# Nanobody design against J189

The target is the bacterial protein J189.

Target sequence: MRTLRALIARREALDAMRTQERNRLPVADAAVRAGIQAHLTHLEQAIQDIDAAIRQTIDDDPGLRRQGELLVSIPGLGDKTVAALLAYYGGPLRFESAKQAVAFAGLDPRQHQSGSSVRGKPRLSKVGHARLRKALYMPAMVATTRTAWGRALKVRLAAAGKPPMLILGAMMRKLLCVAYGVLKSGRPFDPSLHLVTG

Starting nanobody, numbered sequentially along the chain: QVQLQESGGGLVQAGGSLRLSCAASGSIISIRKMGWYRQAPGKQRELVAHSTKRGFPWYADSVKGRFTISRDNAKNTVYLQMNSLKPEDTAVYYCNAIGYADGDYTIDYWGQGTQVTVSS

The two are predicted to dock like this:
Amino acid sequence: MRTLRALIARREALDAMRTQERNRLPVADAAVRAGIQAHLTHLEQAIQDIDAAIRQTIDDDPGLRRQGELLVSIPGLGDKTVAALLAYYGGPLRFESAKQAVAFAGLDPRQHQSGSSVRGKPRLSKVGHARLRKALYMPAMVATTRTAWGRALKVRLAAAGKPPMLILGAMMRKLLCVAYGVLKSGRPFDPSLHLVTG
Amino acid sequence: QVQLQESGGGLVQAGGSLRLSCAASGSIISIRKMGWYRQAPGKQRELVAHSTKRGFPWYADSVKGRFTISRDNAKNTVYLQMNSLKPEDTAVYYCNAIGYADGDYTIDYWGQGTQVTVSS
């Protein structure tokens, strides 16, 4: 778990560096352009190496490998999102419920604290919440438009009058709930729980 | 786009065997997982078995030991060998695939289904 989190954190740092250099390249003076391109080539290779290390770390751990196979059963989730979820929720279960797992990620809309004295449940740091939200954002977008179960959720919530941004937030929470449920039960995604009977 | 074509369903007596096939076409390199679901009249659709490109197969408890999923990657086809069939195995069997859509994101594909009827 510590190793997997470190690899994911490193990949994010390398990806940020790659983005920065890509943004610099079109406006770079000719004197520095070759250096930027060489650095981009290095960053591309480093990212490929980290992606291979992440896959190997999961494949070498029979428990994480099995959990990854379970998570892959959820339409919407790709390999990078599965790896991110394993980094935070993989291994022995640490929460009693999916609701606690959602709260840990900072995705529970009912977890508000106000006033001068704050009493709250343990949560990820601000950086940890951002990483989990980023990992779930695009899978949620894709799920609501391109998967049977996500379209079904979108239809139900739209019929209830929810605007698109609230639907997206609900889908992010639902993805995490479903992911944790799959890990807790040890059973793959069950579309009968999430699809309209047809 | 991925298209799934099931075949091999039919009527069989209890204790008998059937082999279902599901051939995938289209953007087949993107497929990560293929599997079989079933839906009996008046019941919810349930997962029967799945196989990933790199993983071991998974089976529902109700079919474990009787059904075998296998995959021919050269033909992009998944098979469900169903042995020791029981009347409760009567259902429409659907092929399902999960594949990449854009980069790292996945979507699901469904076949039209094939009827399996097991008479007592």

All structures here are computed models, so every effect on binding is a prediction rather than a measurement.

## 1. T52N+Y100M

In the starting nanobody, which served as the first reference, T52 in CDR2 hydrogen-bonded to target E69, and Y100 in CDR3 to target D79. The mutant scored far below the reference and could not be placed reliably on the target. Both changes removed a hydroxyl facing a carboxylate, but their effects could not be separated.

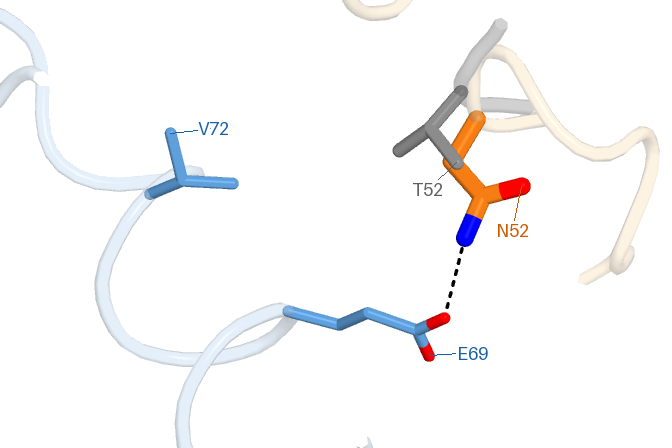
T52N beside target E69 and V72, with the old side chain gray, the new one orange and target residues blue. These views use one predicted model apiece and draw its polar contacts as dashes; the text goes by what most predictions agree on, which may be fewer bonds.

## 2. T106A

T106 in CDR3 lay against target L77, hydrogen-bonded to the backbone of G76 and L77, and also paired its own backbone with G76. Alanine here was predicted to bind far worse, and no dependable pose emerged. It can still make backbone bonds, so the likely loss was the small threonine side chain, whose hydroxyl suits a loop with exposed peptide groups.

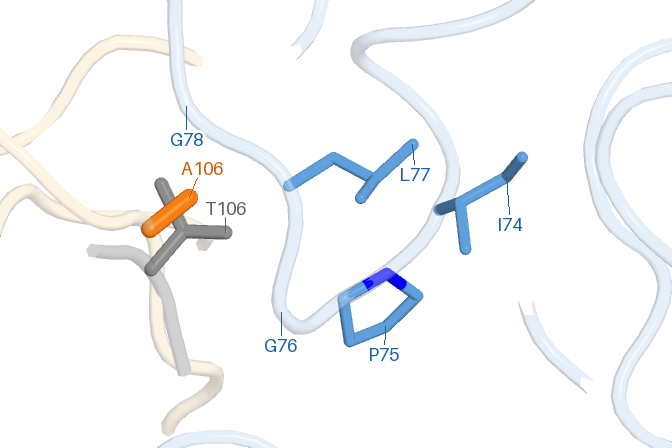
T106A at the target loop from I74 to G78.

## 3. D104G

D104 in CDR3 rested on target G78, D79 and K80, pairing backbones with G78 and hydrogen-bonding to the main chain of the other two. The mutant was inferior by the score, and its position on the target was uncertain. Aspartate is well suited to capping the free backbone NH groups at the start of a helix; glycine probably gave up that cap and loosened CDR3.

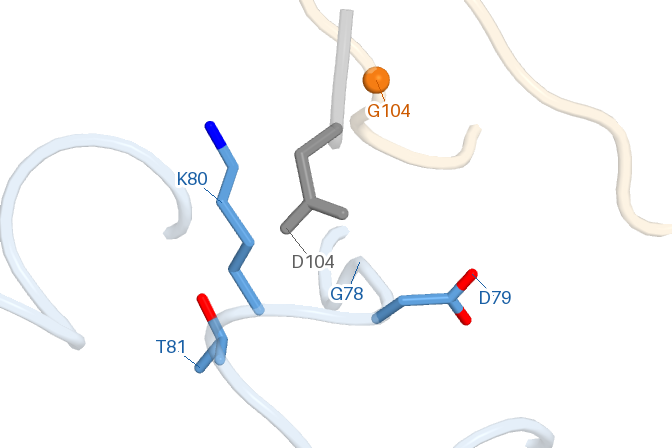
D104G next to target G78, D79, K80 and T81.

## 4. I107L+D108T

In CDR3, I107 leaned on target R146 and T147, while D108 touched target P75 and T147 and hydrogen-bonded to the backbone of A148. Together the changes were expected to reduce affinity sharply. The model gave no trustworthy complex, so either the altered branching at 107 or the lost carboxylate at 108 could have been responsible.

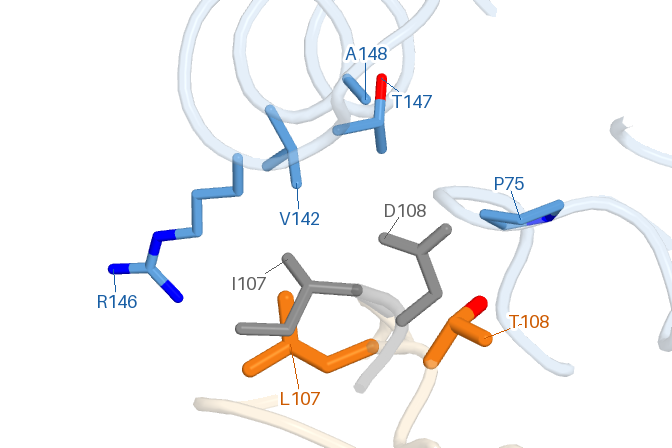
I107L+D108T near target P75, R146, T147 and A148.

## 5. T52V+D104F

These changes replaced the binder's hydroxyl partner for target E69 and the aspartate bound to the target's G78–K80 backbone. The mutant scored below the reference. V52 made no lasting contact. F104 kept the backbone bond to target G78, touched K80 and A135, and formed a backbone hydrogen bond with T81, while binder G103 took up backbone pairing with target D79 and K80. Binder D102 lost its salt bridge to target R146. The rearranged loop apparently did not make up for the missing polar contacts.

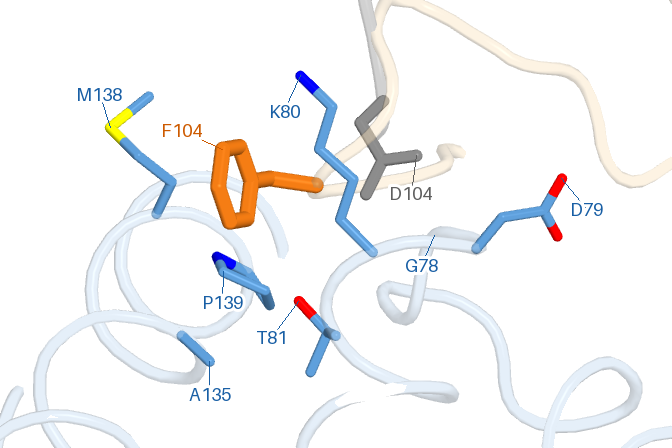
D104F among target G78, K80, T81 and A135.

## 6. D102E

D102 in CDR3 formed a salt bridge with target R146. Lengthening it to glutamate left the score about level, and the reference was retained. E102 had no persistent target contact, which suggests that this salt bridge contributed little.

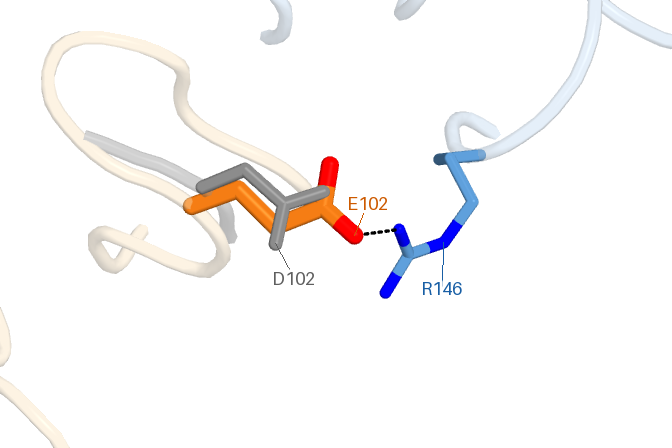
D102E with target R146.

## 7. Y100F+I107V

Binder Y100 hydrogen-bonded to target D79, and I107 contacted target R146 and T147. The mutant was predicted to bind better and became the reference. F100 now lay against D79, and V107 touched only R146. In CDR2, R54 no longer sat close to the like-charged target R55. The tyrosine hydroxyl was evidently dispensable, but the contacts did not show which change brought the gain.

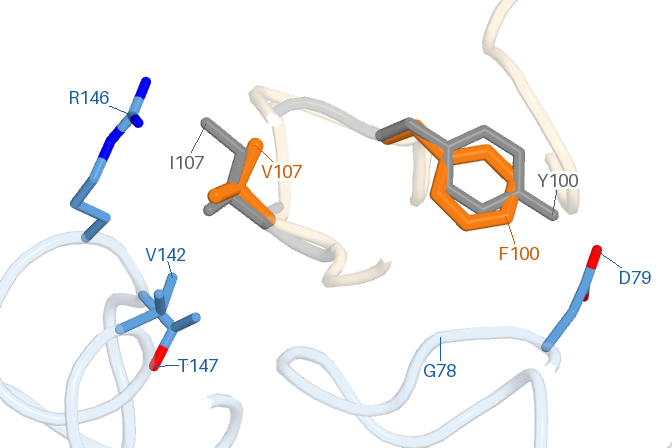
Y100F+I107V by target D79, R146 and T147.

## 8. K33A

K33 in CDR1 pressed against target S73 without a charged partner. By the score, the alanine mutant was far superior, and it was carried forward as the reference. A33 made no stable contact, and binder I98 also left S73. In the framework, however, Y37 gained a hydrogen bond to the backbone of target F189, and L47 gained contact and a backbone hydrogen bond with target D190. Removing a long, unpaired charge may have let the nanobody seat more closely.

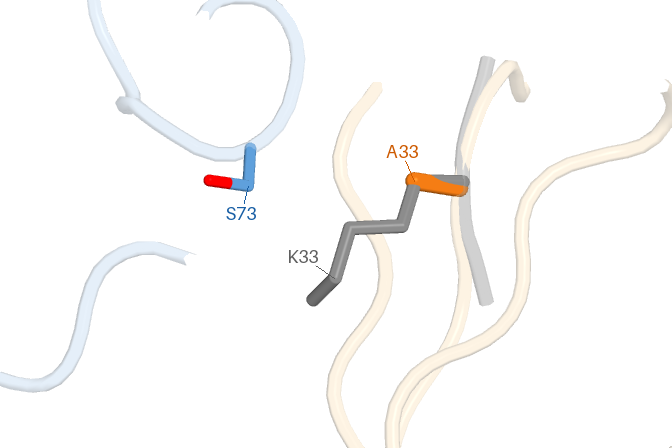
K33A opposite target S73.

## 9. Y105D

Y105 in CDR3 covered a nonpolar helical patch formed by target M138, P139 and V142. Aspartate was expected to reduce affinity greatly. D105 still reached M138 and V142 but not P139, and binder L47 lost its backbone bond to target D190. A short, charged side chain probably paid to shed its water while covering less of the patch.

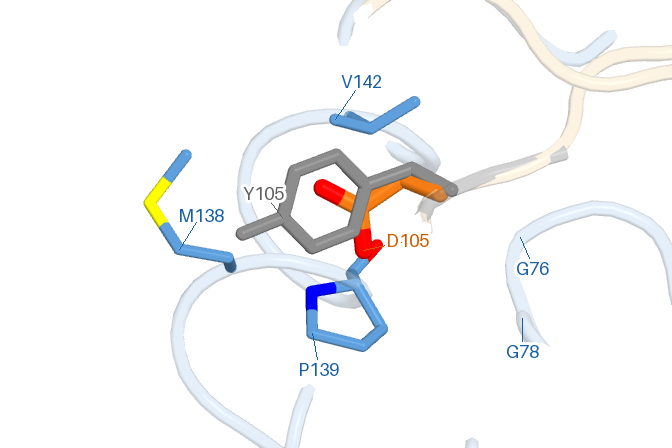
Y105D facing target M138, P139 and V142.

## 10. Y105R+T106Q

This mutant altered two CDR3 neighbors: Y105, on the target's M138–V142 patch, and T106, bonded to target G76 and L77. It scored far below the reference, with no convincing binding pose. Loss of the threonine could have been enough, as T106A suggested, though the new charge at 105 was also suspect.

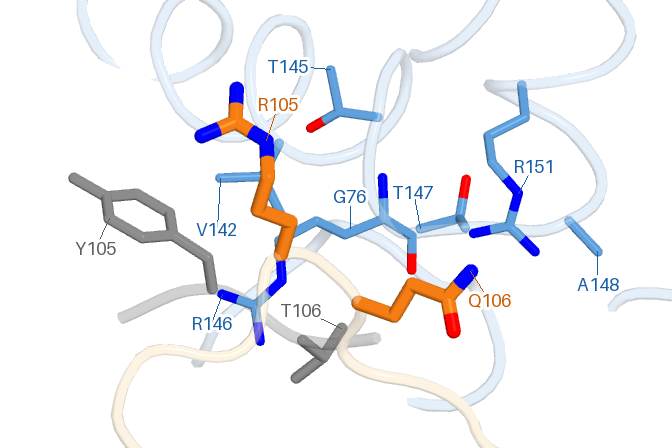
Y105R+T106Q laid onto the reference pose, near target G76, V142 and R146.

## 11. T52S+D108Y

Binder T52 hydrogen-bonded to target E69; D108 touched target P75 and T147 and bonded to the backbone of A148. Predicted binding was much worse. S52 preserved the E69 contacts. Y108 kept P75 but traded T147 and A148 for target P191 and the backbone of S73. The binder's Y37 lost its bond to target F189, and its D61 lost a salt bridge to target R187. The bulky ring seemed the likelier cause, although it was not tested alone.

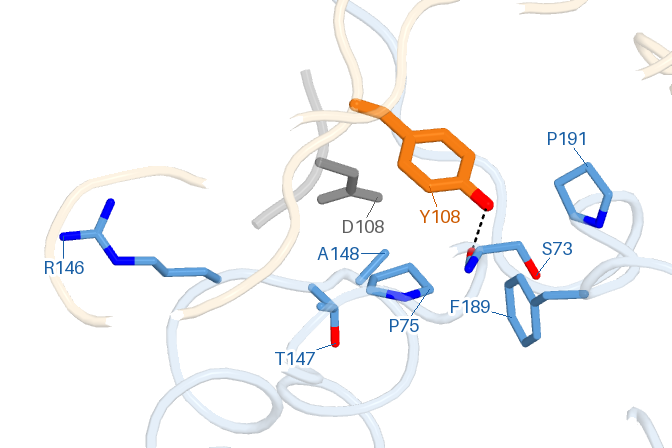
D108Y among target S73, P75, T147, A148 and P191.

## 12. Y105R

Here arginine alone replaced the binder tyrosine lying on target M138, P139 and V142. The mutant was far inferior by the score, and the model could not settle on a pose. The change at 105 was therefore damaging even with T106 intact. Together with Y105D, this suggested that the patch tolerates neither charge; nearby target R146 might also repel an arginine.

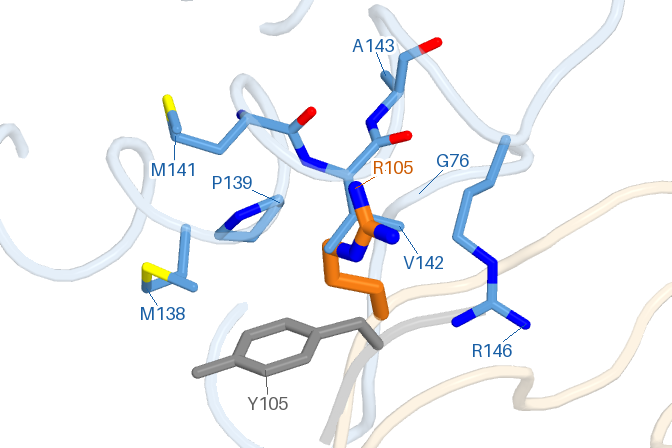
Y105R laid onto the reference pose, beside target M138, P139, V142 and R146.

## 13. G55N

G55 in CDR2 only grazed target E69. The mutant was predicted to bind about as well as the reference and was not kept. N55 found no regular partner, consistent with a position at the edge of the interface. The salt bridge from binder D61 to target R187 disappeared without evident cost.

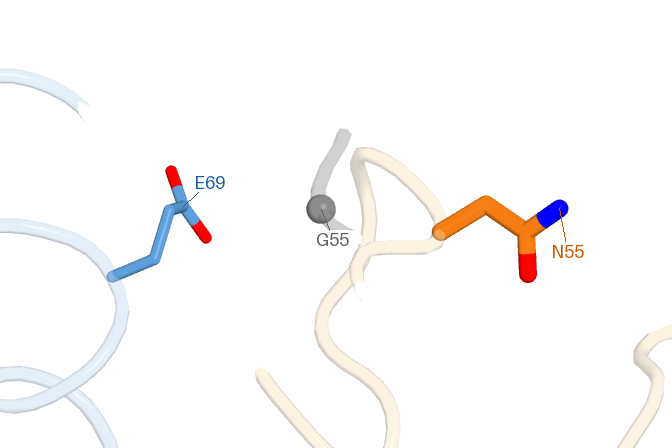
G55N near target E69.

## 14. D102V+D108N

In the reference, binder D102 made only marginal contact with target R146, while D108 held target P75, T147 and the A148 backbone. The pair of changes scored far below it. V102 remained marginal, but N108 kept only P75, and binder I98 lost its own contact with that proline. Given the small role of 102, the likelier cause was the loss at 108, where an amide may accept a backbone hydrogen bond less well than a carboxylate.

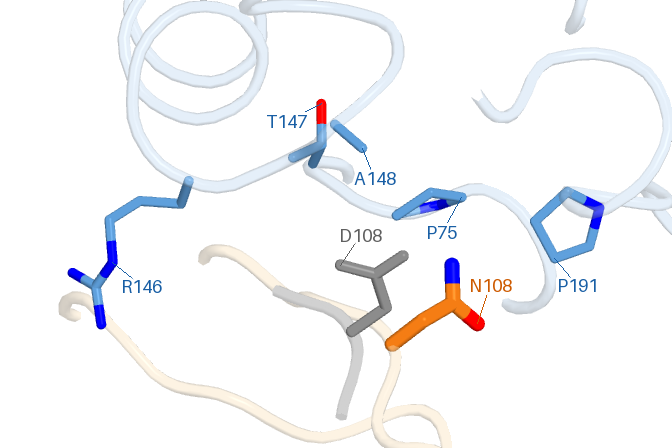
D108N by target P75, T147 and A148.

## 15. D104E+D108N

Binder D104 bonded to the backbone of target D79 and K80, despite lying near the like charge of D79, and D108 bonded to that of target A148. A large drop in affinity was expected for this mutant, which had no reliable pose. The longer glutamate may have overshot its backbone partners, but D108N had already appeared in one poorly scoring mutant and might account for the result.

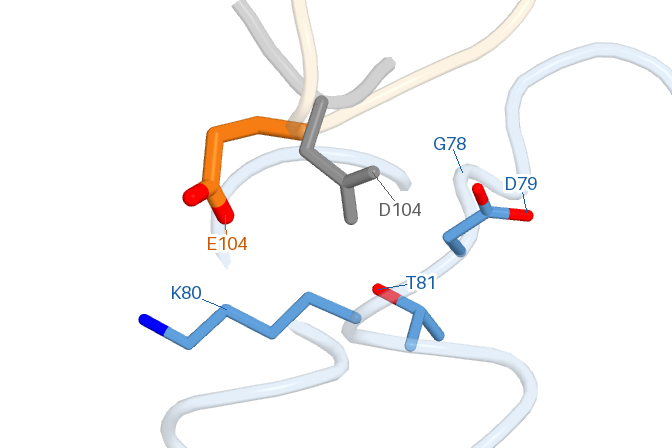
D104E at target G78, D79, K80 and T81.

## 16. P57I+Y105Q

P57 in CDR2 had no consistent target contact, and Y105 lay on target M138, P139 and V142. The mutant scored above the reference and replaced it. Q105 kept all three contacts, so the patch did not require an aromatic ring. I57 stayed off the target, but its neighbor F56 gained contacts with target R66, E69 and L70. Removing the proline may have freed CDR2 to bring that ring in, although neither change was isolated.

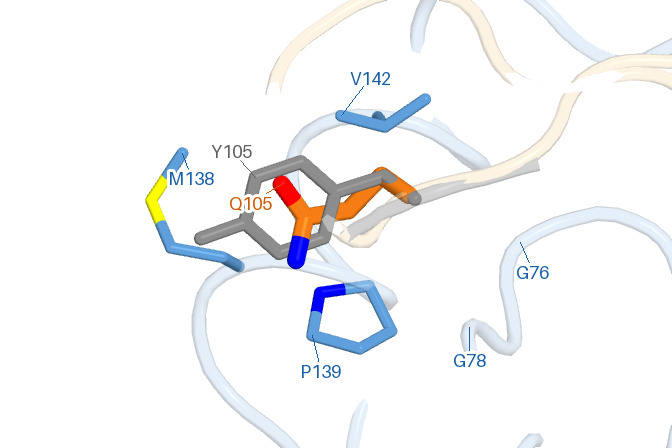
Y105Q against target M138, P139 and V142.

## 17. Q105N+V107W

Binder Q105 spanned target M138, P139 and V142, and V107 touched target R146. This combination was predicted to bind worse and was not adopted. N105 reached only V142, while the much larger W107 still contacted only R146. The framework gained contacts with target P191, but its L47 lost those with target D190. The shorter amide probably left the patch underfilled, and the tryptophan may have contributed to the shift.

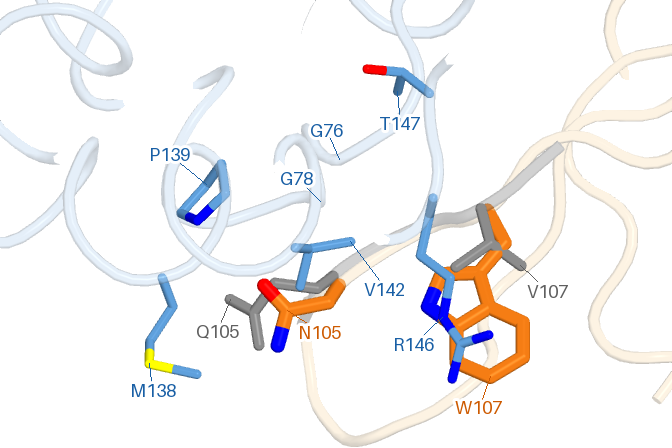
Q105N+V107W near target M138, P139, V142 and R146.

## Final design and what the predictions favor

The best design was mutant 16, carrying K33A+P57I+Y100F+Y105Q+I107V. It was predicted to bind far better than the starting nanobody, with a confidently modeled interface.

Final sequence: QVQLQESGGGLVQAGGSLRLSCAASGSIISIRAMGWYRQAPGKQRELVAHSTKRGFIWYADSVKGRFTISRDNAKNTVYLQMNSLKPEDTAVYYCNAIGFADGDQTVDYWGQGTQVTVSS

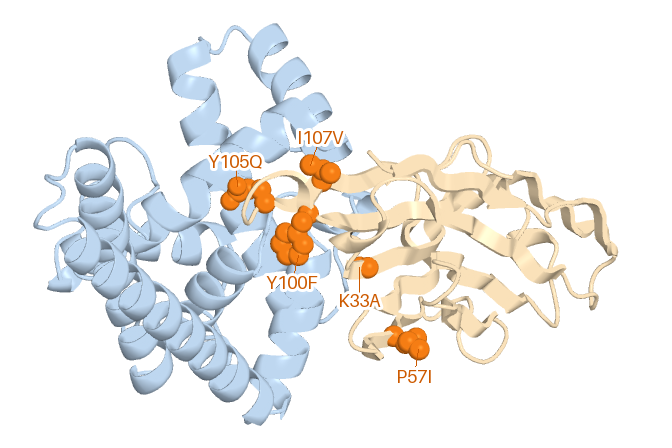
The final complex, with the target pale blue, the nanobody pale orange and the side chains that differ from the start as orange spheres.

The predictions favor a CDR3 that grips the target's exposed backbone with short polar side chains: T106 at target G76 and L77, D104 at target G78–K80, and D108 at target A148. Every mutant that altered one of these scored lower, though D108 was only ever changed in pairs. Binder position 105 favors an uncharged side chain long enough to span target M138, P139 and V142, such as glutamine or tyrosine. Valine at 107, phenylalanine at 100 and a small, neutral residue at 33 fit the best models, while the changes at 55 and 102 seemed to matter little.

Around this core, the final model placed binder R32 in a salt bridge with target D79, T52 and R54 at target E69, and F56 on the helix bearing target R66 and L70. Binder Y37, L47, W58 and D61 met the target's R187–D190 loop. Of these supporting residues, only T52 was varied.

The predictions argue against a lysine at binder position 33, either charge at 105, and trading the backbone-binding side chains at 104, 106 and 108 for smaller, longer or bulkier ones.